The target is an SMI1/KNR4 family protein from Bacillales.

Target sequence (residues cited without a prefix): MKYIFDLKEWAIELLEENNFTKKLTDNQFIFMMHQGYMFWFFYVNDEDDPAVYCYDESIELDDFNKVSDTLSDFLISLSD

Starting antibody Fv (heavy chain H: and light chain L:, each numbered sequentially): VH: DVQLVESGGGLVQPGGSRKLSCAASGFRFGDRNMHWVRQAPEKGLEWVAYIDADGSTTYYADTVKGRFTISRDNPKNTLFLQMTSLRSEDTAMYYCARAKGYPGGEHDPLGVWGAGTTVTVSS VL: DIQLTQSPASLAVSLGQRVTISCRASESLSLNGENYLQWYQQKPGQPPKLLIYAASKLKSGVPARFSGSGSGTDFSLNIHPVEEDDIAMYFCQQSLNFPFTFGGGTKLEIK

Predicted starting complex, target first:
Amino acid sequence: MKYIFDLKEWAIELLEENNFTKKLTDNQFIFMMHQGYMFWFFYVNDEDDPAVYCYDESIELDDFNKVSDTLSDFLISLSD
Amino acid sequence: DVQLVESGGGLVQPGGSRKLSCAASGFRFGDRNMHWVRQAPEKGLEWVAYIDADGSTTYYADTVKGRFTISRDNPKNTLFLQMTSLRSEDTAMYYCARAKGYPGGEHDPLGVWGAGTTVTVSS
Amino acid sequence: DIQLTQSPASLAVSLGQRVTISCRASESLSLNGENYLQWYQQKPGQPPKLLIYAASKLKSGVPARFSGSGSGTDFSLNIHPVEEDDIAMYFCQQSLNFPFTFGGGTKLEIK
Repeated sequence: MKYIFDLKEWAIELLEENNFTKKLTDNQFIFMMHQGYMFWFFYVNDEDDPAVYCYDESIELDDFNKVSDTLSDFLISLSD
Repeated sequence: DVQLVESGGGLVQPGGSRKLSCAASGFRFGDRNMHWVRQAPEKGLEWVAYIDADGSTTYYADTVKGRFTISRDNPKNTLFLQMTSLRSEDTAMYYCARAKGYPGGEHDPLGVWGAGTTVTVSS
Repeated sequence: DIQLTQSPASLAVSLGQRVTISCRASESLSLNGENYLQWYQQKPGQPPKLLIYAASKLKSGVPARFSGSGSGTDFSLNIHPVEEDDIAMYFCQQSLNFPFTFGGGTKLEIK
């Protein structure tokens, strides 16, 4: 399927509809979305194992929330 | 801005037909599952019909099966409800509603609603 | 079909009070750890507006004085403190099975 190409557009649409204070930039890679109210990303940089951030519309924050120090730890946590 | 605008309501005789439209704007309409929900005067809400994003799957309330057909024209960003064999109990405000999901499923909340259009079935 | 029973059918409270609205389902709304129960607000002359989904998650832009709780068959909407803007009908709704069904509604008024 073509969902991986749609994730960033859906995340942009979600943030716009929610009037979130920040916009996504080119250096944010969206890799997962849950039921249209949460998505996860990392910053694209030179790091081999970047931190993972989350947007959750049900939590009243004005910024994205770091949910893992590394992508590998985040992915391991999903297998549980 | 996200907007859903229903049209096509009005007065119709019992046994008659009517086609409702819902014009969508401000989002990728072809990605979203859509619903019709109605509300009879001084009564609660009744779910009517569902259609998935590509139009391949539909479901109907038992009260409208065989008489109503939900459809969509994704290039035109429009949802439809074709109603036939109308009865007095079909008198209601009809809302179109957009499901919340990304990617969409069959269990999603109804996150965006139009203002509705009224169908009155009366002799 | 899954029936939803709301209570009370109506109530009037003073500004600043706490309101609790109950919704009971005829069968469990839980599947794989998710509760498929929503709350909608409908102000006079307006369409319904989604307040809470998945029993307890606030839709973006909904004031924190609204909260939802419950699981399985018993759910509650709580409003505290109640404000004048909260005069509305409130409906619970399940999305576990088609046909989707709504509770009968609760009318909230301010004394």

All structures and binding effects described here come from computation rather than measurement.

## Mutant 1

H:K100Q + H:G104E + H:G111D appears, in the prediction, to improve binding over the starting design, and becomes the reference. In CDR-H3, H:Gln100 trades the lysine's salt bridge with Glu57 for a hydrogen bond to the Gln35 backbone, and H:Glu104 packs against Tyr3, where glycine made no steady contact. H:Asp111 brings a like charge near Glu17, so it may be tolerated rather than helpful. Elsewhere, H:Arg32 pairs with Glu17 and L:Lys59 reaches Glu57, while H:Arg28 loses its bridge to Asp6.

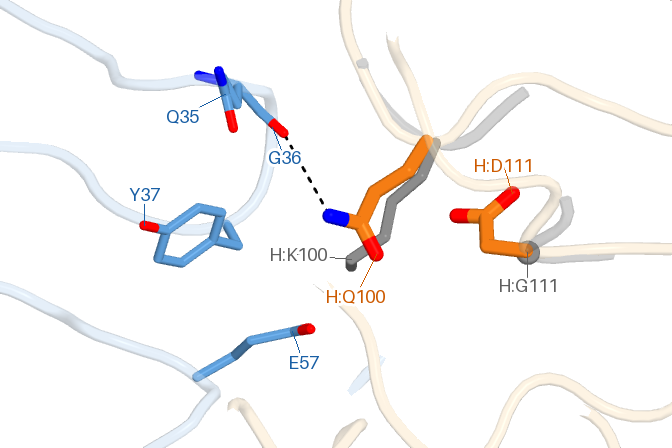
H:K100Q and H:G111D beside Gln35, Gly36, Tyr37 and Glu57, with old side chains gray, new ones orange and target residues blue. These views use one predicted model apiece and draw its polar contacts as dashes; the discussion ignores those that don't recur across predictions.

## Mutant 2

H:D52S + H:P103V + L:F100Y is predicted to favor binding, and all three edits are carried forward. Only H:Val103 contacts the target steadily, packing against Tyr3 and Trp10 as proline did. A compact, branched hydrocarbon should suit these aromatic rings, but the unchanged contacts do not explain the gain.

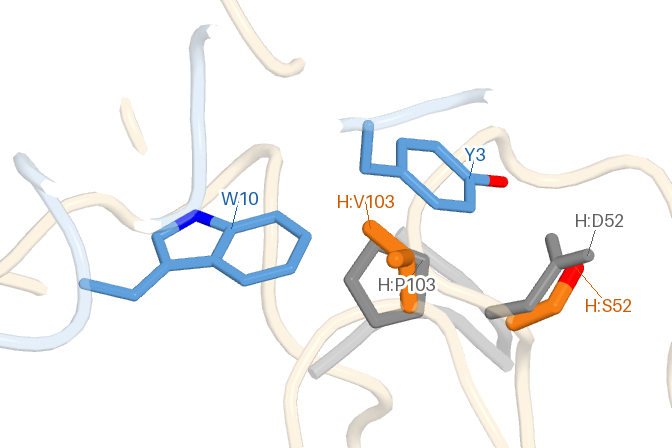
H:P103V and H:D52S with Tyr3 and Trp10.

## Mutant 3

Predicted affinity for the H:F27V + L:L58I + L:S60G mutant goes down, and the reference stands. The first two positions only graze the target before and after. The clearest change is in CDR-L2, where L:Ser60 rested against Asn18 and Glu57 and glycine scarcely reaches either, suggesting that even a small side chain is useful here.

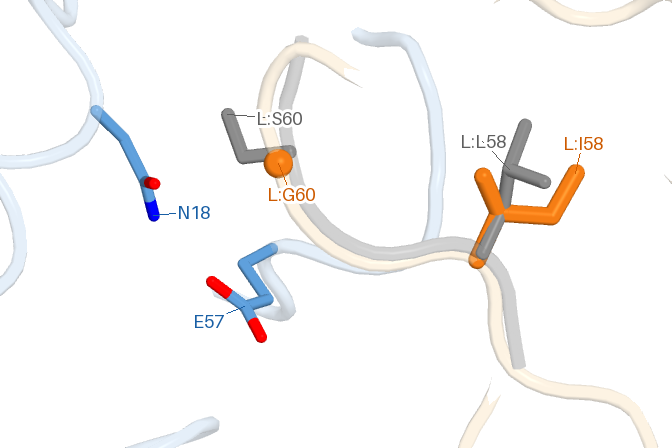
L:S60G and L:L58I near Asn18 and Glu57.

## Mutant 4

Of the reference and the H:Y102W + L:S60K mutant, the better predicted binder is the reference. H:Tyr102 packs against Trp10, Met33 and Gly36 and hydrogen-bonds to Glu13 and the Trp10 backbone. Tryptophan adds packing with Glu13 and Leu14 but gives up the backbone bond. L:Lys60 keeps only Asn18, and the bond from L:Glu34 to Gln35 disappears. The larger side chains may unsettle their neighbors.

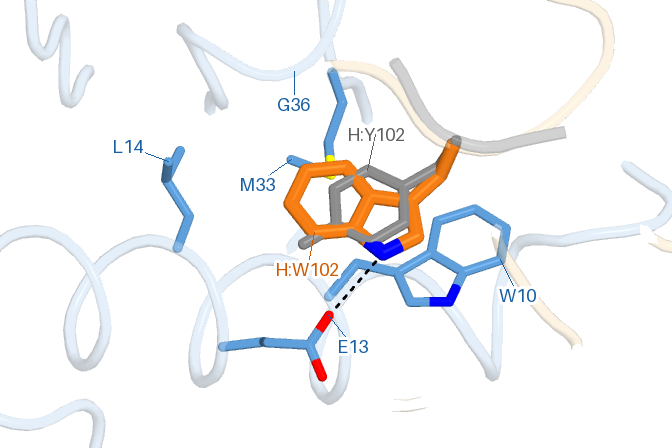
H:Y102W among Trp10, Glu13, Leu14, Met33 and Gly36.

## Mutant 5

The bottom line on H:R98K + H:Y102L + L:Y53K is much poorer predicted binding, with no reliable model of the complex. The edits alter the H:Arg98 salt bridge to Glu17, remove the ring and hydroxyl of H:Tyr102, and replace framework residue L:Tyr53, which lay against Tyr37 and hydrogen-bonded to Glu57. With three contact sites disturbed together, their costs cannot be separated.

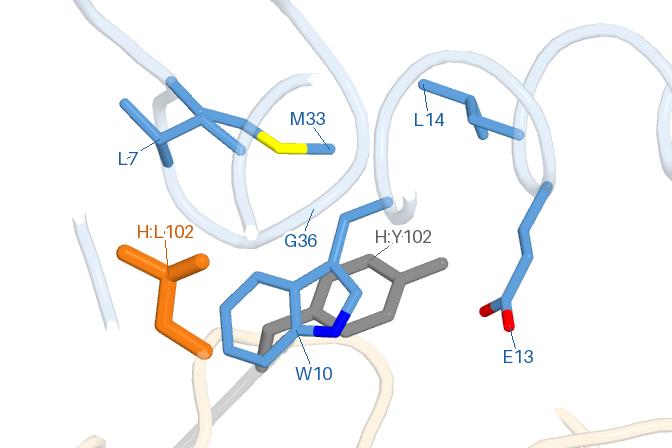
H:Y102L with Leu7, Trp10, Glu13, Leu14, Met33 and Gly36.

## Mutant 6

The computed effect of H:G26S + L:Y53H + L:K59H on binding is strongly negative, and the antibody cannot be placed with confidence. H:Gly26 only brushed Glu17, whereas both light-chain residues engaged Glu57. Histidine is mostly uncharged at neutral pH, so it is probably a poor substitute in the salt bridge that L:Lys59 makes there.

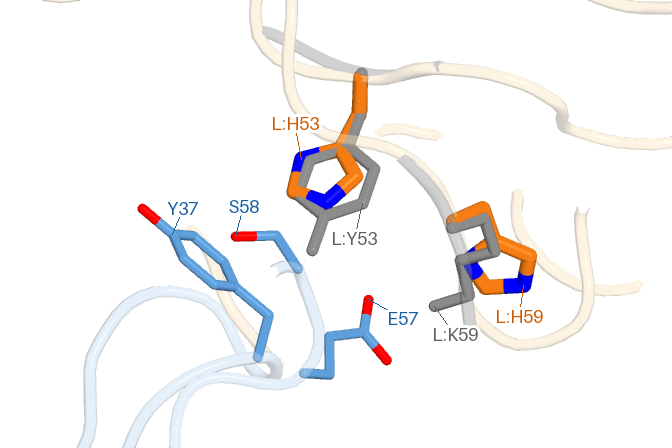
L:Y53H and L:K59H, overlaid on the reference pose, with Tyr37, Glu57 and Ser58.

## Mutant 7

H:V103E + L:L58I appears to impair binding in the model. H:Glu103 still packs against Trp10, but it loses Tyr3 and brings a carboxylate close to Asp6, where repulsion is likely. L:Ile58 remains as peripheral as the leucine, and L:Glu34 loses its bond to Gln35.

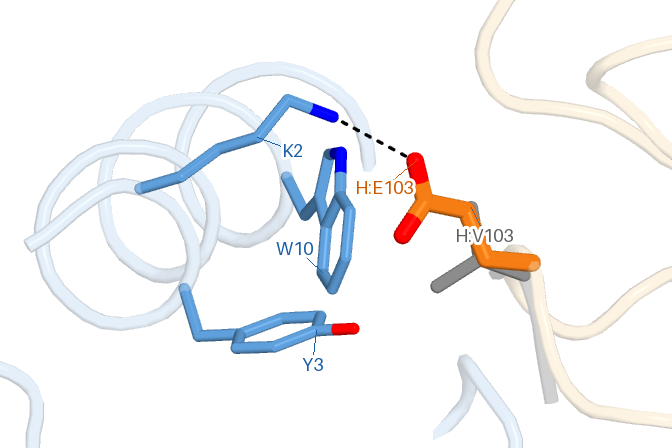
H:V103E near Lys2, Tyr3 and Trp10.

## Mutant 8

L:Y53Q + L:K57Q, within the binding region, is expected to disfavor binding sharply, and no credible pose emerges. Both original residues lay against Tyr37, with L:Tyr53 also holding Glu57 and L:Lys57 touching Ser58. Two glutamines remove a ring and a positive charge, which may leave this aromatic and acidic patch poorly matched.

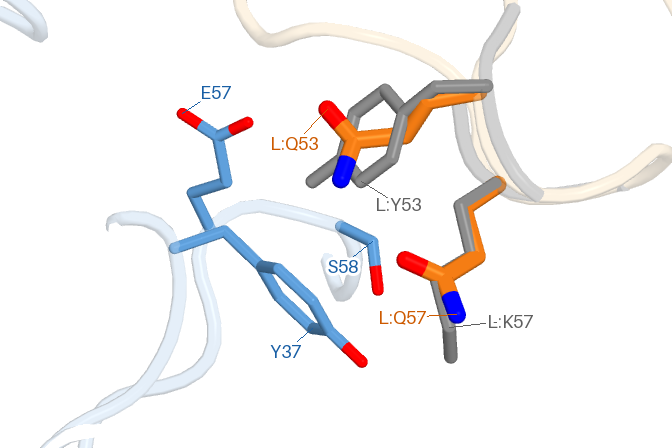
L:Y53Q and L:K57Q, overlaid on the reference pose, with Tyr37, Glu57 and Ser58.

## Mutant 9

Predicted affinity for the H:V103S + H:D108I mutant falls. Small, polar H:Ser103 no longer holds Tyr3 or Trp10, and H:Ile108 loses the aspartate's faint contact with Gln35. H:Gln100 and L:Glu34 both lose their bonds to Gln35, and H:Tyr102 leaves Gly36, suggesting that the disturbance spreads beyond the edited positions.

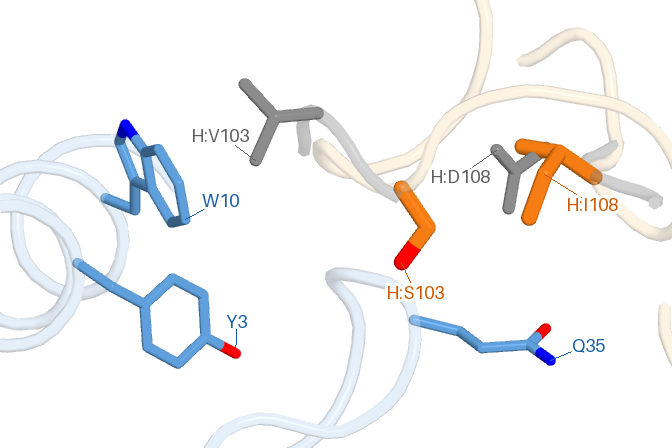
H:V103S and H:D108I with Tyr3, Trp10 and Gln35.

## Mutant 10

Between the reference and H:G26Q + L:Y36N + L:K59D, the prediction prefers the reference by a wide margin, finding no dependable pose for the mutant. H:Gly26 and L:Tyr36 made only glancing contacts, with Glu17 and Gln35 respectively. The likeliest cause is the charge reversal, which replaces the lysine paired with Glu57 by an aspartate that should repel it.

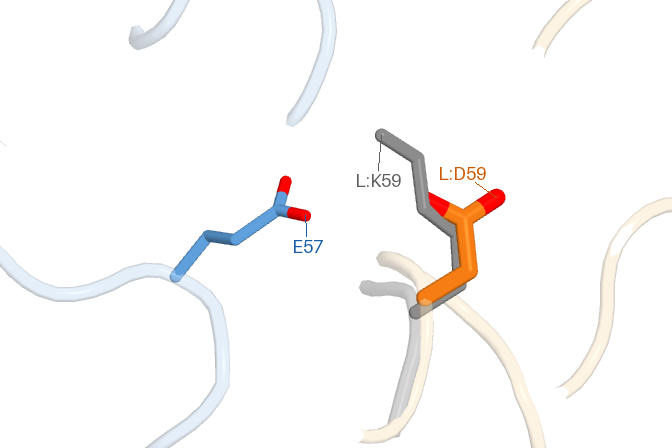
L:K59D, overlaid on the reference pose, beside Glu57.

## Mutant 11

For H:G26L + L:Y53H, the predicted result is improved binding, and this mutant becomes the reference. H:Leu26 makes no steady contact. L:His53 keeps a ring against Tyr37 but relinquishes Glu57, which gains a backbone hydrogen bond with L:Ser60. The contacts of H:Arg32 with Glu17 and L:Lys57 with Tyr37 are lost, so the gain has no obvious explanation. Since L:Y53H also occurred in mutant 6, the loss there probably involved its companion edits, most plausibly L:K59H.

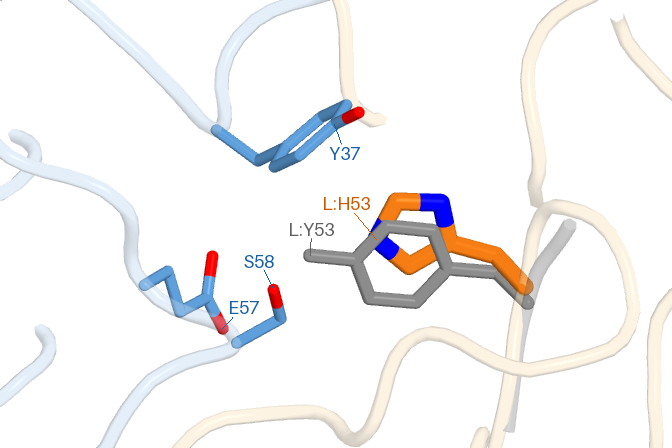
L:Y53H beside Tyr37, Glu57 and Ser58.

## Mutant 12

The modelled effect of H:R32Y + H:Y102W + L:Y36I is strongly negative, leaving the binding geometry uncertain. H:Arg32 and H:Tyr102 both engaged Glu13, through a salt bridge and a hydrogen bond, while L:Tyr36 merely skimmed Gln35. H:Y102W still allowed a pose in mutant 4, so losing the arginine's charge may be an important added burden.

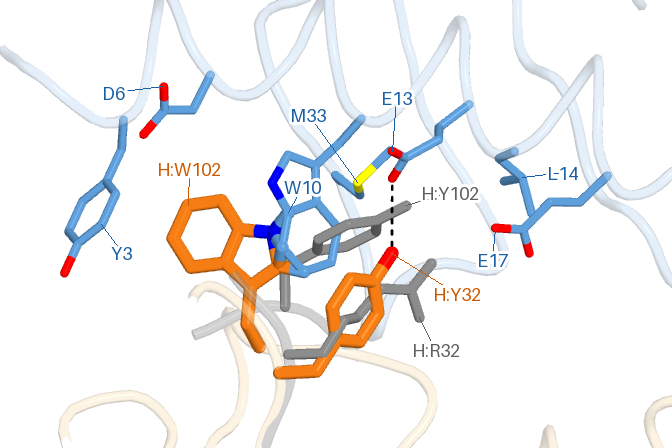
H:Y102W and H:R32Y with Tyr3, Asp6, Trp10, Glu13, Leu14, Glu17 and Met33.

## Mutant 13

H:R28F + H:Y102N + H:V103A appears to impair computed binding severely, and the pose shifts. H:Phe28 keeps the backbone hydrogen bond to Glu13 but not the arginine's packing against Glu9 and Glu13. H:Asn102 retains only Trp10, which H:Ala103 hardly reaches and H:Asp31 now releases. New polar contacts with Glu17 and Glu57 evidently do not make up for the lost packing.

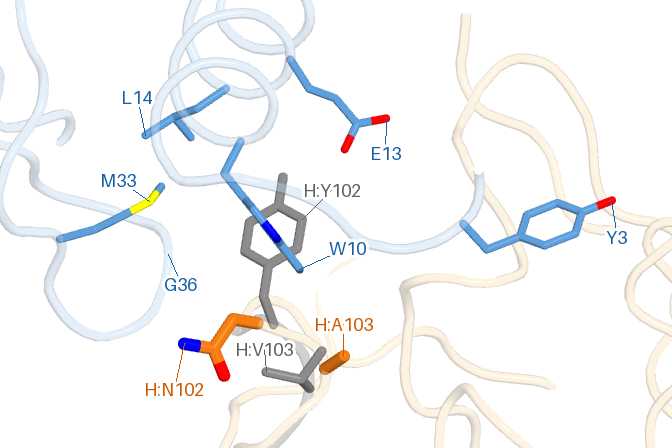
H:Y102N and H:V103A with Tyr3, Trp10, Glu13, Leu14, Met33 and Gly36.

## Mutant 14

H:V103G + L:Y36F is predicted to disfavor binding. L:Phe36 grazes Gln35 just as tyrosine did, but H:Gly103 has no side chain to offer Tyr3 and Trp10. Neighboring H:Glu104 also loses the salt bridge to Lys2 and hydrogen bond to Tyr3 that it makes in the reference, perhaps because glycine loosens the loop.

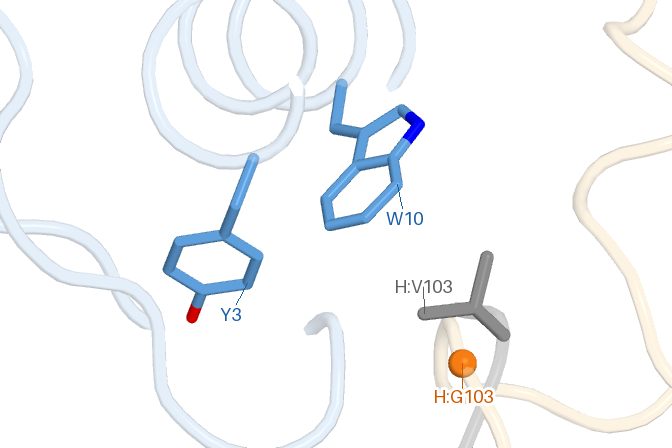
H:V103G beside Tyr3 and Trp10.

## Mutant 15

Predicted affinity for the H:R28W + H:D31V + H:R32H mutant drops steeply, and no trustworthy complex is obtained. These CDR-H1 edits remove two arginines facing the acidic helix that bears Glu9 and Glu13, along with the aspartate that hydrogen-bonds to Trp10. Largely neutral replacements probably complement this surface poorly.

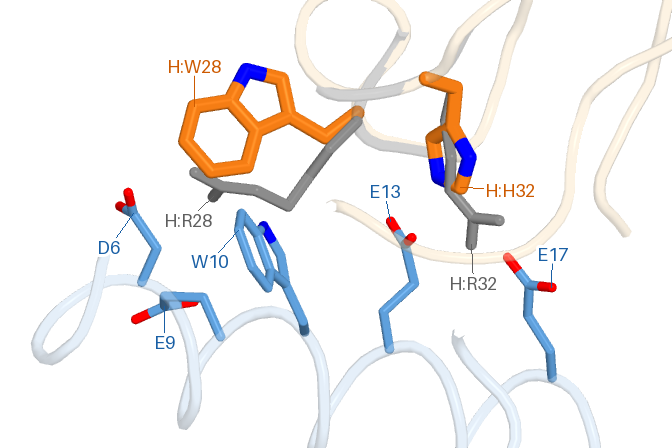
H:R28W and H:R32H, overlaid on the reference pose, with Asp6, Glu9, Trp10, Glu13 and Glu17.

## Mutant 16

Of the reference and the L:E34Y + L:Y36S mutant, the reference is expected to bind better. In CDR-L1, L:Glu34 hydrogen-bonds to both His34 and Gln35. Tyrosine bonds to and packs against Gln35 but abandons His34, and L:Ser36 makes no steady contact. H:Glu104 also loses Lys2. A carboxylate, able to accept several hydrogen bonds, may serve this pair better.

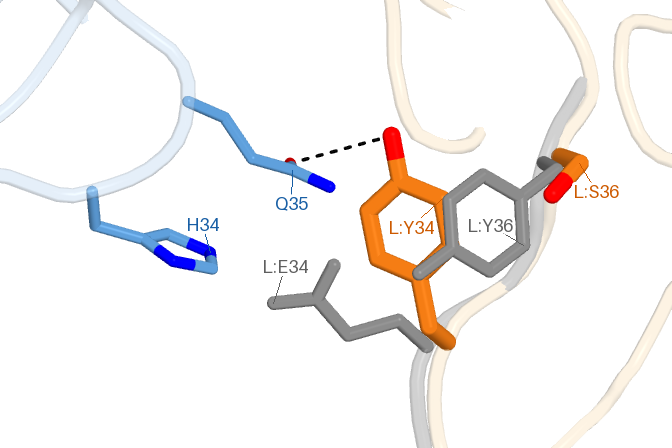
L:E34Y and L:Y36S near His34 and Gln35.

## Mutant 17

The bottom line on H:V103W + L:H53M is far weaker predicted binding, without a convincing pose. Tryptophan may be too bulky for the place valine occupies against Tyr3 and Trp10, while methionine removes the ring that lay against Tyr37. Either or both could be responsible.

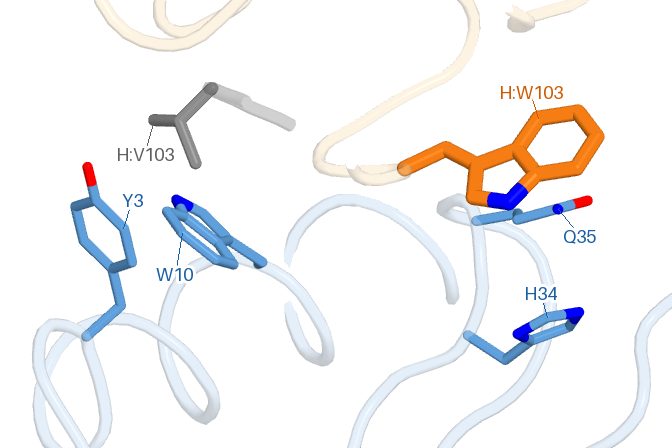
H:V103W, overlaid on the reference pose, with Tyr3, Trp10, His34 and Gln35.

## Mutant 18

The predicted effect of H:R28Y + H:Q100L + H:Y102F on binding is strongly negative. H:Phe102 preserves the packing against Trp10, Met33 and Gly36 but, lacking a hydroxyl, loses Glu13. H:Leu100 exchanges the bond to the Gln35 backbone for contact with Tyr37, and H:Tyr28 keeps Glu13 but not Glu9. Polar links to Lys2, Gln35 and Glu57 also vanish elsewhere, suggesting that hydrophobic contact alone is insufficient.

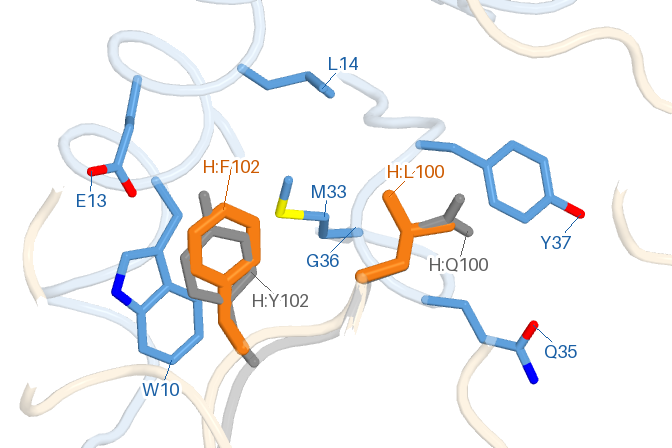
H:Y102F and H:Q100L with Trp10, Glu13, Leu14, Met33, Gln35, Gly36 and Tyr37.

## What the target wants from a binder

The best design is mutant 11, which carries H:G26L + H:D52S + H:K100Q + H:P103V + H:G104E + H:G111D + L:Y53H + L:F100Y. It is predicted to bind far better than the starting antibody, through a confidently modelled interface.

Final sequence: VH: DVQLVESGGGLVQPGGSRKLSCAASLFRFGDRNMHWVRQAPEKGLEWVAYISADGSTTYYADTVKGRFTISRDNPKNTLFLQMTSLRSEDTAMYYCARAQGYVEGEHDPLDVWGAGTTVTVSS VL: DIQLTQSPASLAVSLGQRVTISCRASESLSLNGENYLQWYQQKPGQPPKLLIHAASKLKSGVPARFSGSGSGTDFSLNIHPVEEDDIAMYFCQQSLNFPYTFGGGTKLEIK

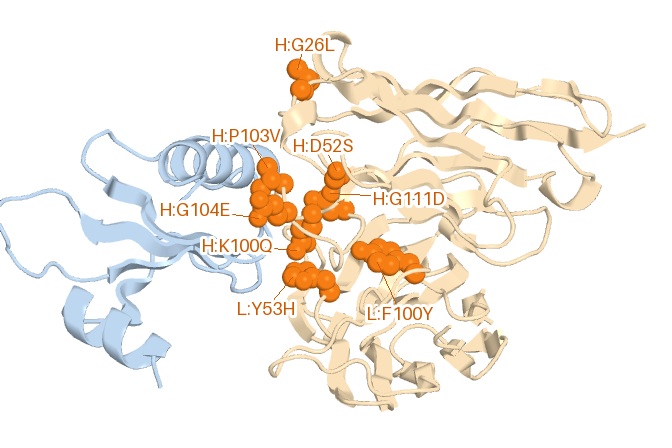
The final complex, with the target pale blue, the binder pale orange and side chains that differ from the start as orange spheres.

Because every mutant combines edits, preferences at single positions remain inferences. At the center, the predictions favor H:Tyr102, whose ring lies against Trp10, Met33 and Gly36 while its hydroxyl reaches Glu13. Beside it, they favor a compact hydrophobic residue such as H:Val103 against Tyr3 and Trp10. Mutants with a very small, polar, acidic or bulky residue there all fare worse.

Around this center, the predictions favor positive side chains facing the target's acids: H:Arg28 by Glu9 and Glu13, H:Arg32 at Glu13, H:Arg98 at Glu17 and L:Lys59 at Glu57. The favored polar contacts come from H:Asp31 at Trp10, H:Gln100 at the Gln35 backbone, L:Glu34 at His34 and Gln35, and H:Glu104 at Lys2 and Tyr3. Tyr37 is best served by a ring, histidine or tyrosine, at L:53, and Asn18 and Glu57 by the small L:Ser60.

The predictions argue against replacing H:Tyr102, removing or reversing those positive charges, placing an acid near Asp6, and trading hydrogen bonds for hydrophobic bulk.